# Designing a nanobody against Immunity protein 10

The target is Immunity protein 10 from Burkholderiales, or possibly one domain of it. The site combines a largely nonpolar patch of β-strands with surrounding loops and several acidic side chains.

Target sequence: MSTFEFHANCVVTQDPNCEGHLVGFADQDAAQIYLMLQRAYEYDEQDRELGMDTYYVEWCNQENSGYGGIRQFSLHRNLAELVFDPDVSAELDGLHQVSISFELDENQFELLKQALQKIFENSDCLKI

Starting nanobody (VHH): EVQLVESGGGLVQAGGSLRLSCVASGISSSLIIAAWYRQPPGNERDWVATIFADFTKYADSVKGRFTVSRDNAKNTLYLQMNSLEPEDTATYYCWDLRGHIWGQGTLVTVSS

Predicted structure:
Amino acid sequence: MSTFEFHANCVVTQDPNCEGHLVGFADQDAAQIYLMLQRAYEYDEQDRELGMDTYYVEWCNQENSGYGGIRQFSLHRNLAELVFDPDVSAELDGLHQVSISFELDENQFELLKQALQKIFENSDCLKI
Amino acid sequence: EVQLVESGGGLVQAGGSLRLSCVASGISSSLIIAAWYRQPPGNERDWVATIFADFTKYADSVKGRFTVSRDNAKNTLYLQMNSLEPEDTATYYCWDLRGHIWGQGTLVTVSS
Repeated sequence: MSTFEFHANCVVTQDPNCEGHLVGFADQDAAQIYLMLQRAYEYDEQDRELGMDTYYVEWCNQENSGYGGIRQFSLHRNLAELVFDPDVSAELDGLHQVSISFELDENQFELLKQALQKIFENSDCLKI
Repeated sequence: EVQLVESGGGLVQAGGSLRLSCVASGISSSLIIAAWYRQPPGNERDWVATIFADFTKYADSVKGRFTVSRDNAKNTLYLQMNSLEPEDTATYYCWDLRGHIWGQGTLVTVSS
């Protein structure tokens, strides 16, 4: 089974280094479970040649990471459901699906939506 | 390769303050998702605070007295501890969540 669920007591929508767009979900009690998405503001030619000119995904450990490969990201008011392509799933310790519950006020949810739209710019996986 | 080194511990009177530092070295460490834990003498390691990007959260026992922060340019995590109590006596550990690495700890002793 490669499906996982957790409640994110921590949802972040800003990169503290101001180097791009960031969205993070974490179970904050011990900070042991997290999903992090990043997208740079700009890509150089080396990034394009290496296939790194898209969003980055990291799951619970920086060694569990890859570029692109989210088949579908479904965003609901209090739930995000992600399905990964098999190739990226292999890079994410076999994760095929994750469901993330959270509680955000209207302003926080709007910020999350906007950040995800930036993360998935030029990608067709985001479903709101 | 990735290593965390805590510092800033010592002996302080109750009501005093200390600032702990955790410096990460190595190729992949960023401390963007990190935590402080503490182990009181003869007890288990307890969670103190977490930082994820700009988000912070604290254990109830330290809320309002402790502040975690990060200096990305120095790859350093800080724990500012104010209004210290004897019950805060412990070895304080830094935890890099992305790398799954513990530091070696720094001892804080609060005397009455």

Numbering runs sequentially along each chain and follows no antibody scheme. All structures here are predictions, and effects on binding are computed from them rather than measured. Each mutant is made from, and compared with, the template, meaning the best design so far.

## The nonpolar patch and its acidic edge

Problem: What does I33M, in the binder's CDR1, do?

Solution: The mutation is predicted to be neutral, so the template stays. Ile33 rests against target Tyr34. The longer methionine keeps that contact and reaches target Met36, while binder Leu97 loses touch with Tyr34. The gain and loss may cancel.

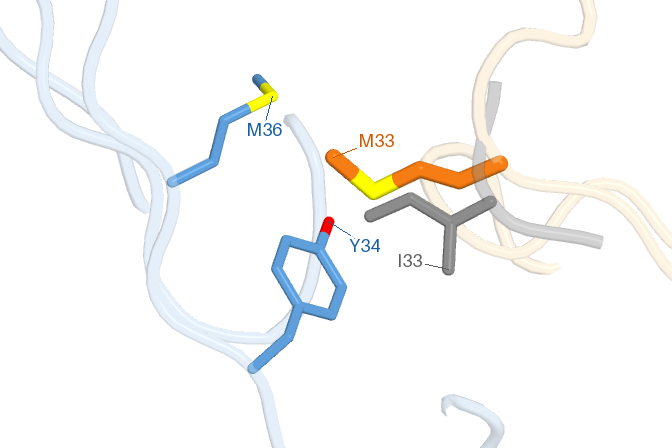
I33M beside target Tyr34 and Met36, with the old side chain gray, the new one orange and target residues blue. Dashes in these pictures mark polar contacts in a single prediction; only those that persist from model to model count as bonds in the text.

Problem: How does a mutant with T50S in CDR2 and L97I in CDR3 fare?

Solution: It is expected to be a much weaker binder and is discarded. In the template, Thr50 meets target Ala31, and Leu97 lies against target Ala31, Gln32 and Tyr34. The mutant cannot be placed reliably, so its contacts are unknown. Removing a methyl group and moving a branch could each disturb the fit, but their effects cannot be separated.

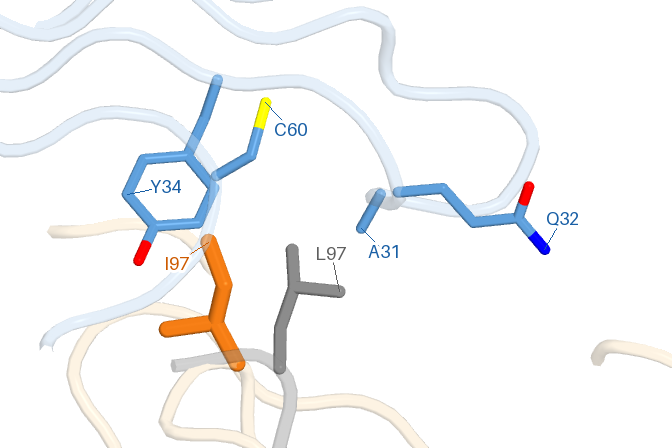
L97I overlaid on the template's pose, with target Ala31, Gln32, Tyr34 and Cys60.

Problem: What follows from pairing I33L in CDR1 with K57R in CDR2?

Solution: The pair is predicted to be beneficial, and this mutant becomes the template. Leu33 retains the contact with target Tyr34, although binder Leu97 loses its own. Arg57 keeps lysine's salt bridge to target Asp29 and also packs against that residue. Its broad guanidinium group may suit the carboxylate better, but either mutation could supply the gain.

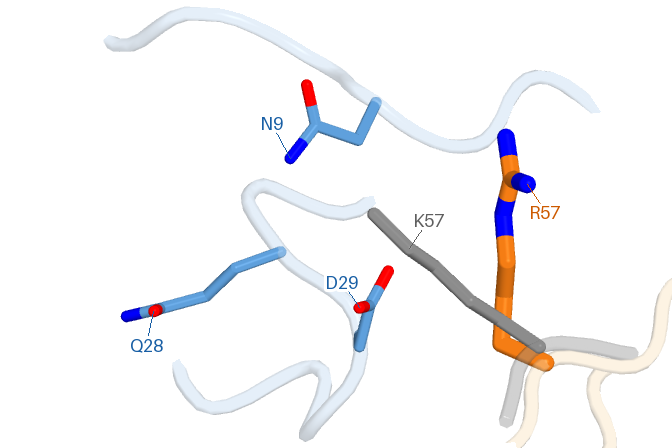
K57R with target Asn9, Gln28 and Asp29.

## The strand face and its borders

Problem: What happens when F52W enlarges an aromatic ring in CDR2?

Solution: A much weaker binder is expected, and Phe52 stays. Its ring lies across target Cys10, Val12, Gly24, Ala26 and Met36, where mostly small side chains leave room for a flat group. Tryptophan keeps these neighbours and adds target Phe25 and Tyr34. The contacts alone do not explain the loss, though the larger ring may fit with strain.

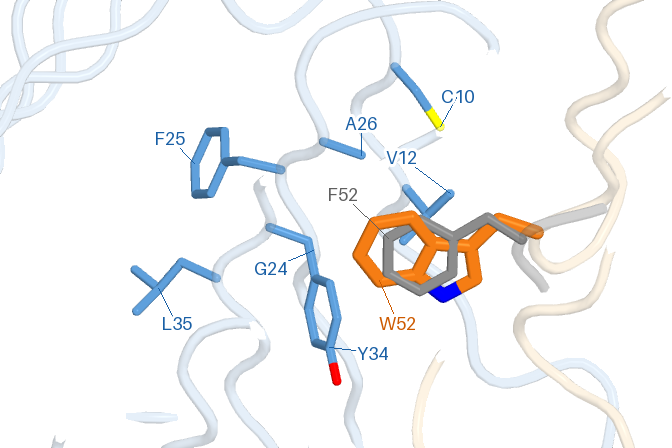
F52W among target Cys10, Val12, Gly24, Phe25, Ala26 and Tyr34.

Problem: How do I32F in CDR1 and F55P in CDR2 act together?

Solution: They are predicted to be strongly deleterious, and neither is kept. Ile32 sits against target Pro16 and Leu22, and binder Phe55 covers target Cys10 and Val12. No dependable complex emerges for the mutant. A ring at position 32 might crowd its neighbours, or proline might cost CDR2 both aromatic surface and its preferred shape.

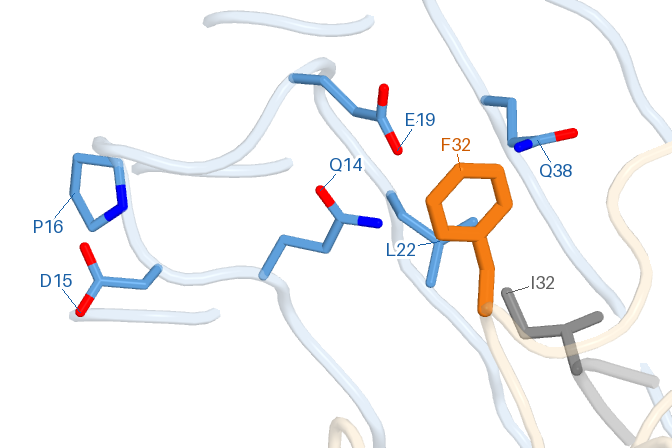
I32F near target Gln14, Asp15, Pro16 and Leu22.

Problem: How does the design respond to R98N in CDR3?

Solution: This mutant is expected to be a far weaker binder, so arginine remains. Arg98 leans on target Met36 and Gln62, forms a salt bridge with target Glu58, and shares a backbone hydrogen bond with Gln62. With asparagine, the binder's placement becomes uncertain. A short, neutral side chain probably lacks both the reach and the charge this spot needs.

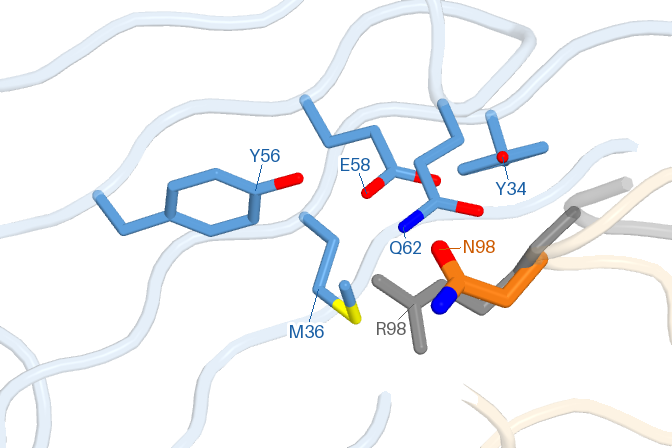
R98N with target Tyr34, Met36, Tyr56, Glu58 and Gln62.

Problem: What is the effect of F52Y, which adds a hydroxyl in CDR2?

Solution: It is predicted to be deleterious, leaving the template unchanged. Tyrosine still covers target Cys10, Val12, Gly24 and Ala26 but loses Met36. Binder Asn72 gains a hydrogen bond to the backbone of target Pro16, which apparently does not compensate. A hydroxyl is probably costly to bury on this nonpolar surface.

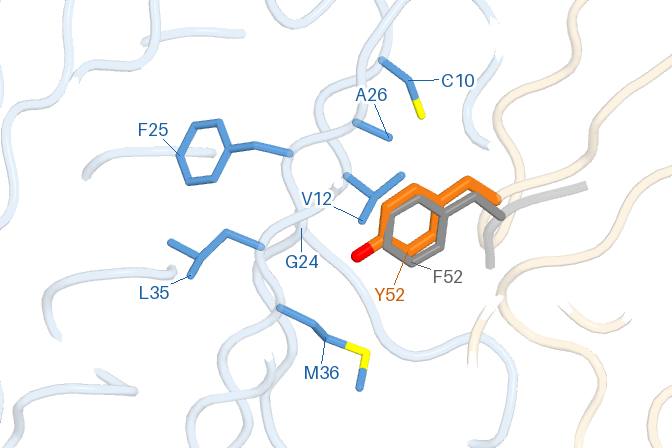
F52Y among target Cys10, Val12, Gly24, Ala26 and Met36.

## The loops beside the strands

Problem: What does D54S, also in CDR2, do?

Solution: The mutant is expected to be a weaker binder and is set aside. Aspartate and serine both merely graze target Pro16, so the contacts offer no explanation. Asp54 might help shape its own loop.

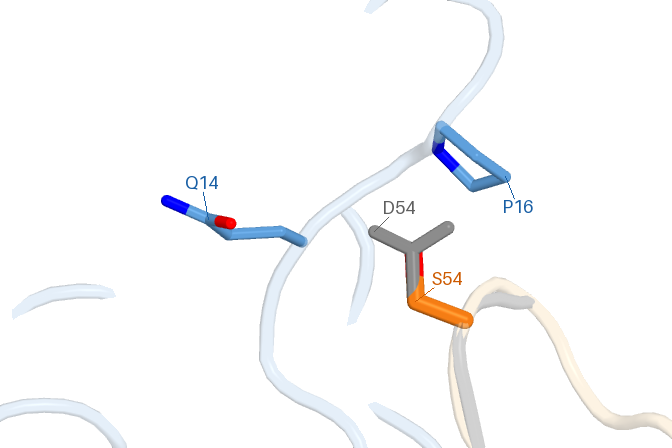
D54S near target Gln14 and Pro16.

Problem: What comes of shortening a CDR3 side chain with L97V?

Solution: A stronger binder is expected, and Val97 enters the template. Whereas Leu97 touches target Ala31, valine lies against target Tyr34, and binder Leu33 now reaches Ala31. The smaller nonpolar side chain may let the two binder residues share this patch more snugly.

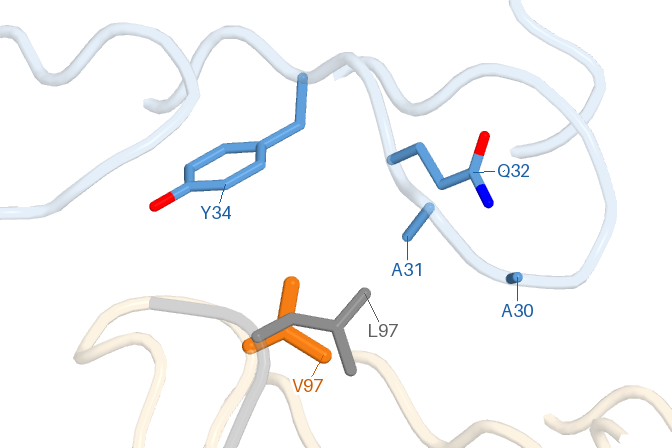
L97V with target Ala30, Ala31, Gln32 and Tyr34.

## Around the CDR2 footprint

Problem: How does CDR2 respond to T50R with F52H?

Solution: The combination is predicted to be highly deleterious and is dropped. In the current template, Thr50 hydrogen-bonds to the backbone of target Asp29, and binder Phe52 covers the strand face. The mutant has no trustworthy modelled position. Arginine may be too bulky, histidine too polar, or both.

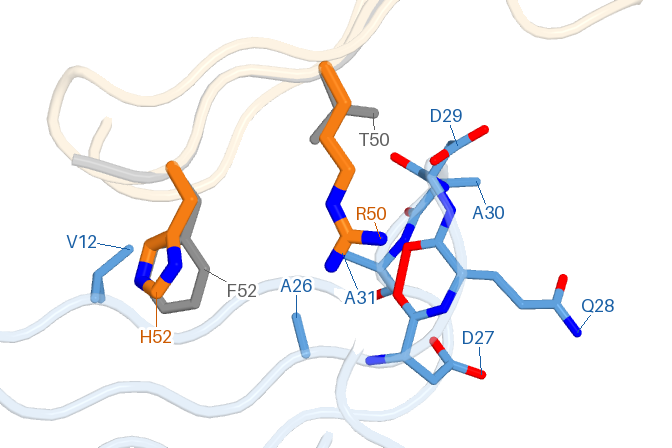
F52H and T50R overlaid on the template's pose, with target Val12, Ala26, Asp29 and Ala31.

Problem: What about F52V with D54E in the same loop?

Solution: The mutant is expected to be a much weaker binder, so the template holds. Val52 keeps only Cys10 of the ring's target partners and picks up Gln28, while binder Glu54 trades a glancing contact with target Pro16 for no stable partner. The binder shifts: Phe55 gains target Val12, but Ile32, Leu33 and Trp47 lose target Leu22, Ala31 and Asp29, respectively. Losing the ring is a plausible cause, though D54E may contribute.

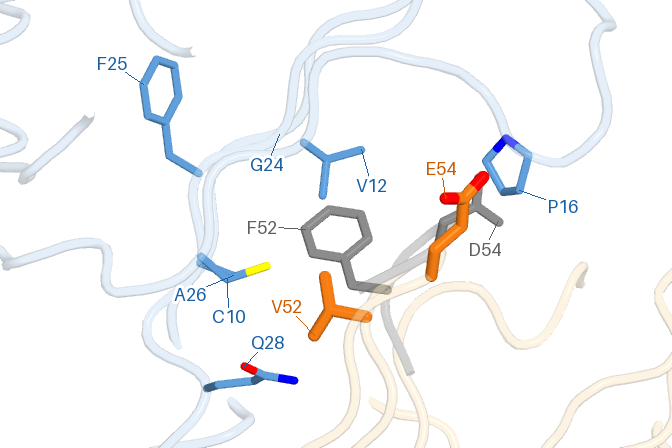
F52V and D54E with target Cys10, Val12, Pro16, Ala26 and Gln28.

Problem: What results from T50F in CDR2 plus R98V in CDR3?

Solution: Together they are predicted to be strongly deleterious, and neither carries forward. The complex cannot be modelled with confidence. Phenylalanine lacks the hydroxyl that Thr50 can offer the backbone of target Asp29, and valine cannot replace Arg98's salt bridge to target Glu58. Either loss could matter.

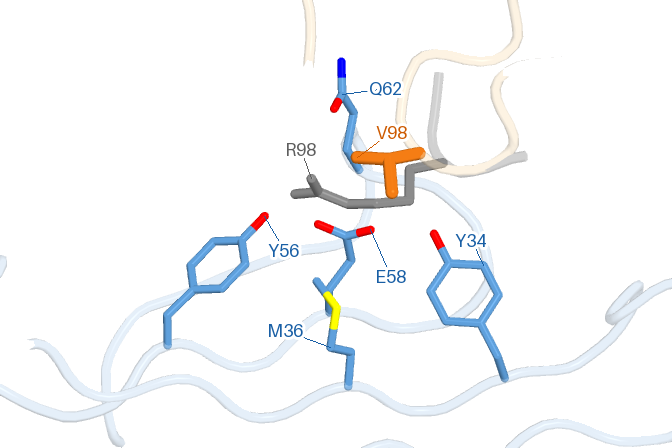
R98V overlaid on the template's pose, with target Met36, Glu58 and Gln62.

## Target Tyr34 and the adjoining surface

Problem: How do L33F in CDR1 and G99Y in CDR3 fare?

Solution: A far weaker binder is expected, and the template is retained. Leu33 fits against target Ala31 and Tyr34, while Gly99 only brushes target Gln62. The mutant's placement is unresolved. Phenylalanine may overfill the patch, or replacing the flexible glycine may distort CDR3.

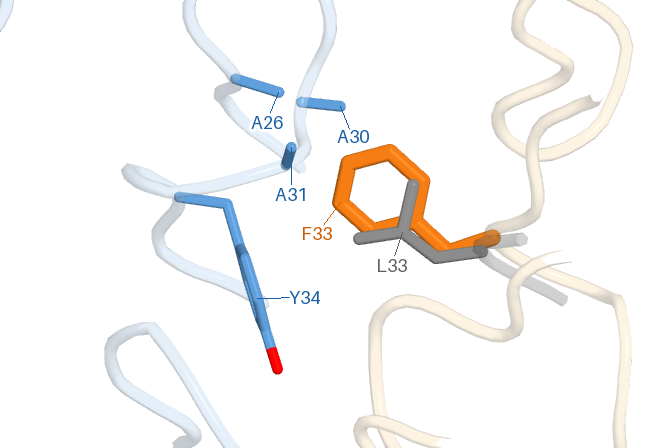
L33F with target Ala26, Ala30, Ala31 and Tyr34.

Problem: What does L33M do on its own?

Solution: This mutation is predicted to be deleterious, so leucine stays. Methionine keeps target Tyr34 but cedes Ala31 to binder Val97. Binder Ile32 also loses target Leu22, and Phe52 loses target Met36. Since methionine roughly matches isoleucine in the starting design, leucine's shape may suit this position better than either.

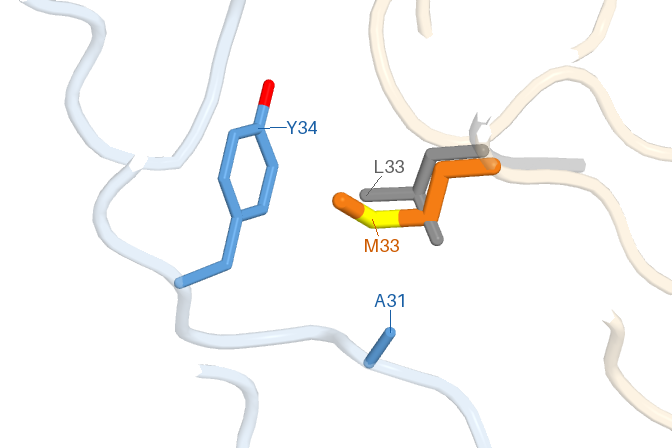
L33M beside target Ala31 and Tyr34.

Problem: What happens when F52Y is combined with R57K in CDR2?

Solution: The mutant is expected to be a much weaker binder and is not kept. Tyr52 again loses target Met36. Lys57 retains the salt bridge to target Asp29 and packs against it, while binder Arg98 gains packing against target Gln62. The setback exceeds that of F52Y alone, hinting that arginine is preferable at 57, but the templates differ and the contacts do not show why.

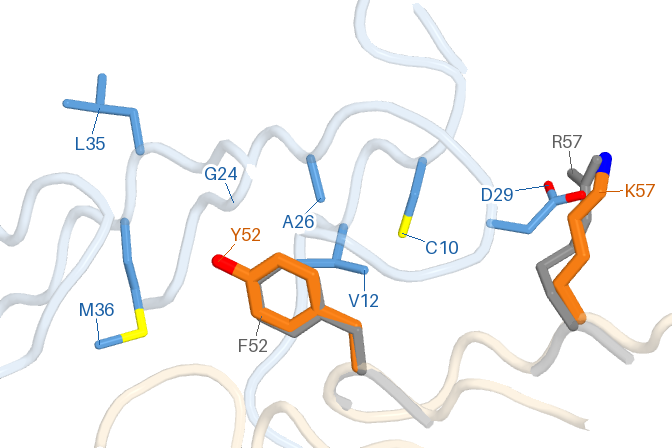
F52Y and R57K with target Cys10, Val12, Ala26, Asp29 and Met36.

Problem: What is the effect of V97D in CDR3?

Solution: It is predicted to be severely deleterious, and valine remains. Val97 rests on target Tyr34, whereas the mutant yields no reliable arrangement. A carboxylate is probably costly to bury against that ring, and target Glu58 might repel it.

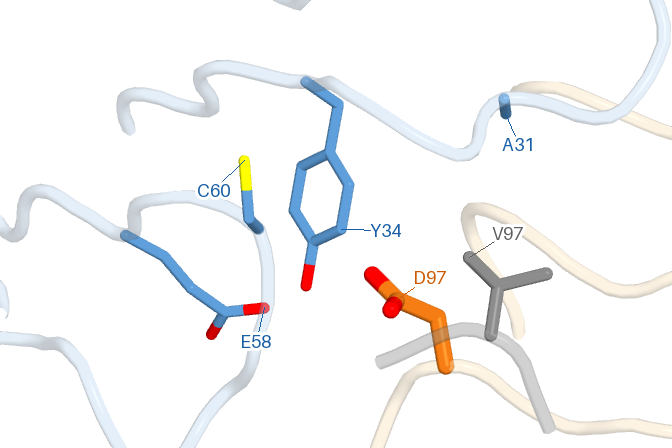
V97D overlaid on the template's pose, with target Ala31, Tyr34, Glu58 and Cys60.

## The whole interface

The best design carries I33L, K57R and L97V, and is expected to be a much stronger binder than the starting nanobody.

Final sequence: EVQLVESGGGLVQAGGSLRLSCVASGISSSLILAAWYRQPPGNERDWVATIFADFTRYADSVKGRFTVSRDNAKNTLYLQMNSLEPEDTATYYCWDVRGHIWGQGTLVTVSS

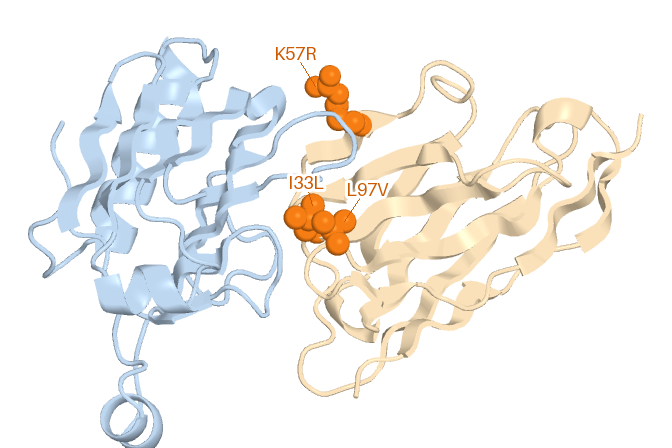
The final complex, with the target pale blue, the binder pale orange and side chains that differ from the start as orange spheres.

The predictions favor a closely fitted nonpolar core. Binder Phe52 covers the target's strands, supported by binder Ile32, Ala53 and Phe55. Around target Ala31 and Tyr34, modest aliphatic side chains fare best: leucine at binder position 33 and valine at 97.

Around that core, the predictions favor positive charges facing the target's acids, with binder Arg57 paired to Asp29 and Arg98 to Glu58. Binder Thr50 hydrogen-bonds to the target backbone. Ser28, Asn72 and His100 add further hydrogen bonds from the binder, and its Trp47 adds packing, though these four positions are untested.

The predictions argue against enlarging or hydroxylating Phe52, placing an acid at 97, replacing Arg98 with a short neutral residue, or assuming that Asp54 is free to change because it makes so little contact.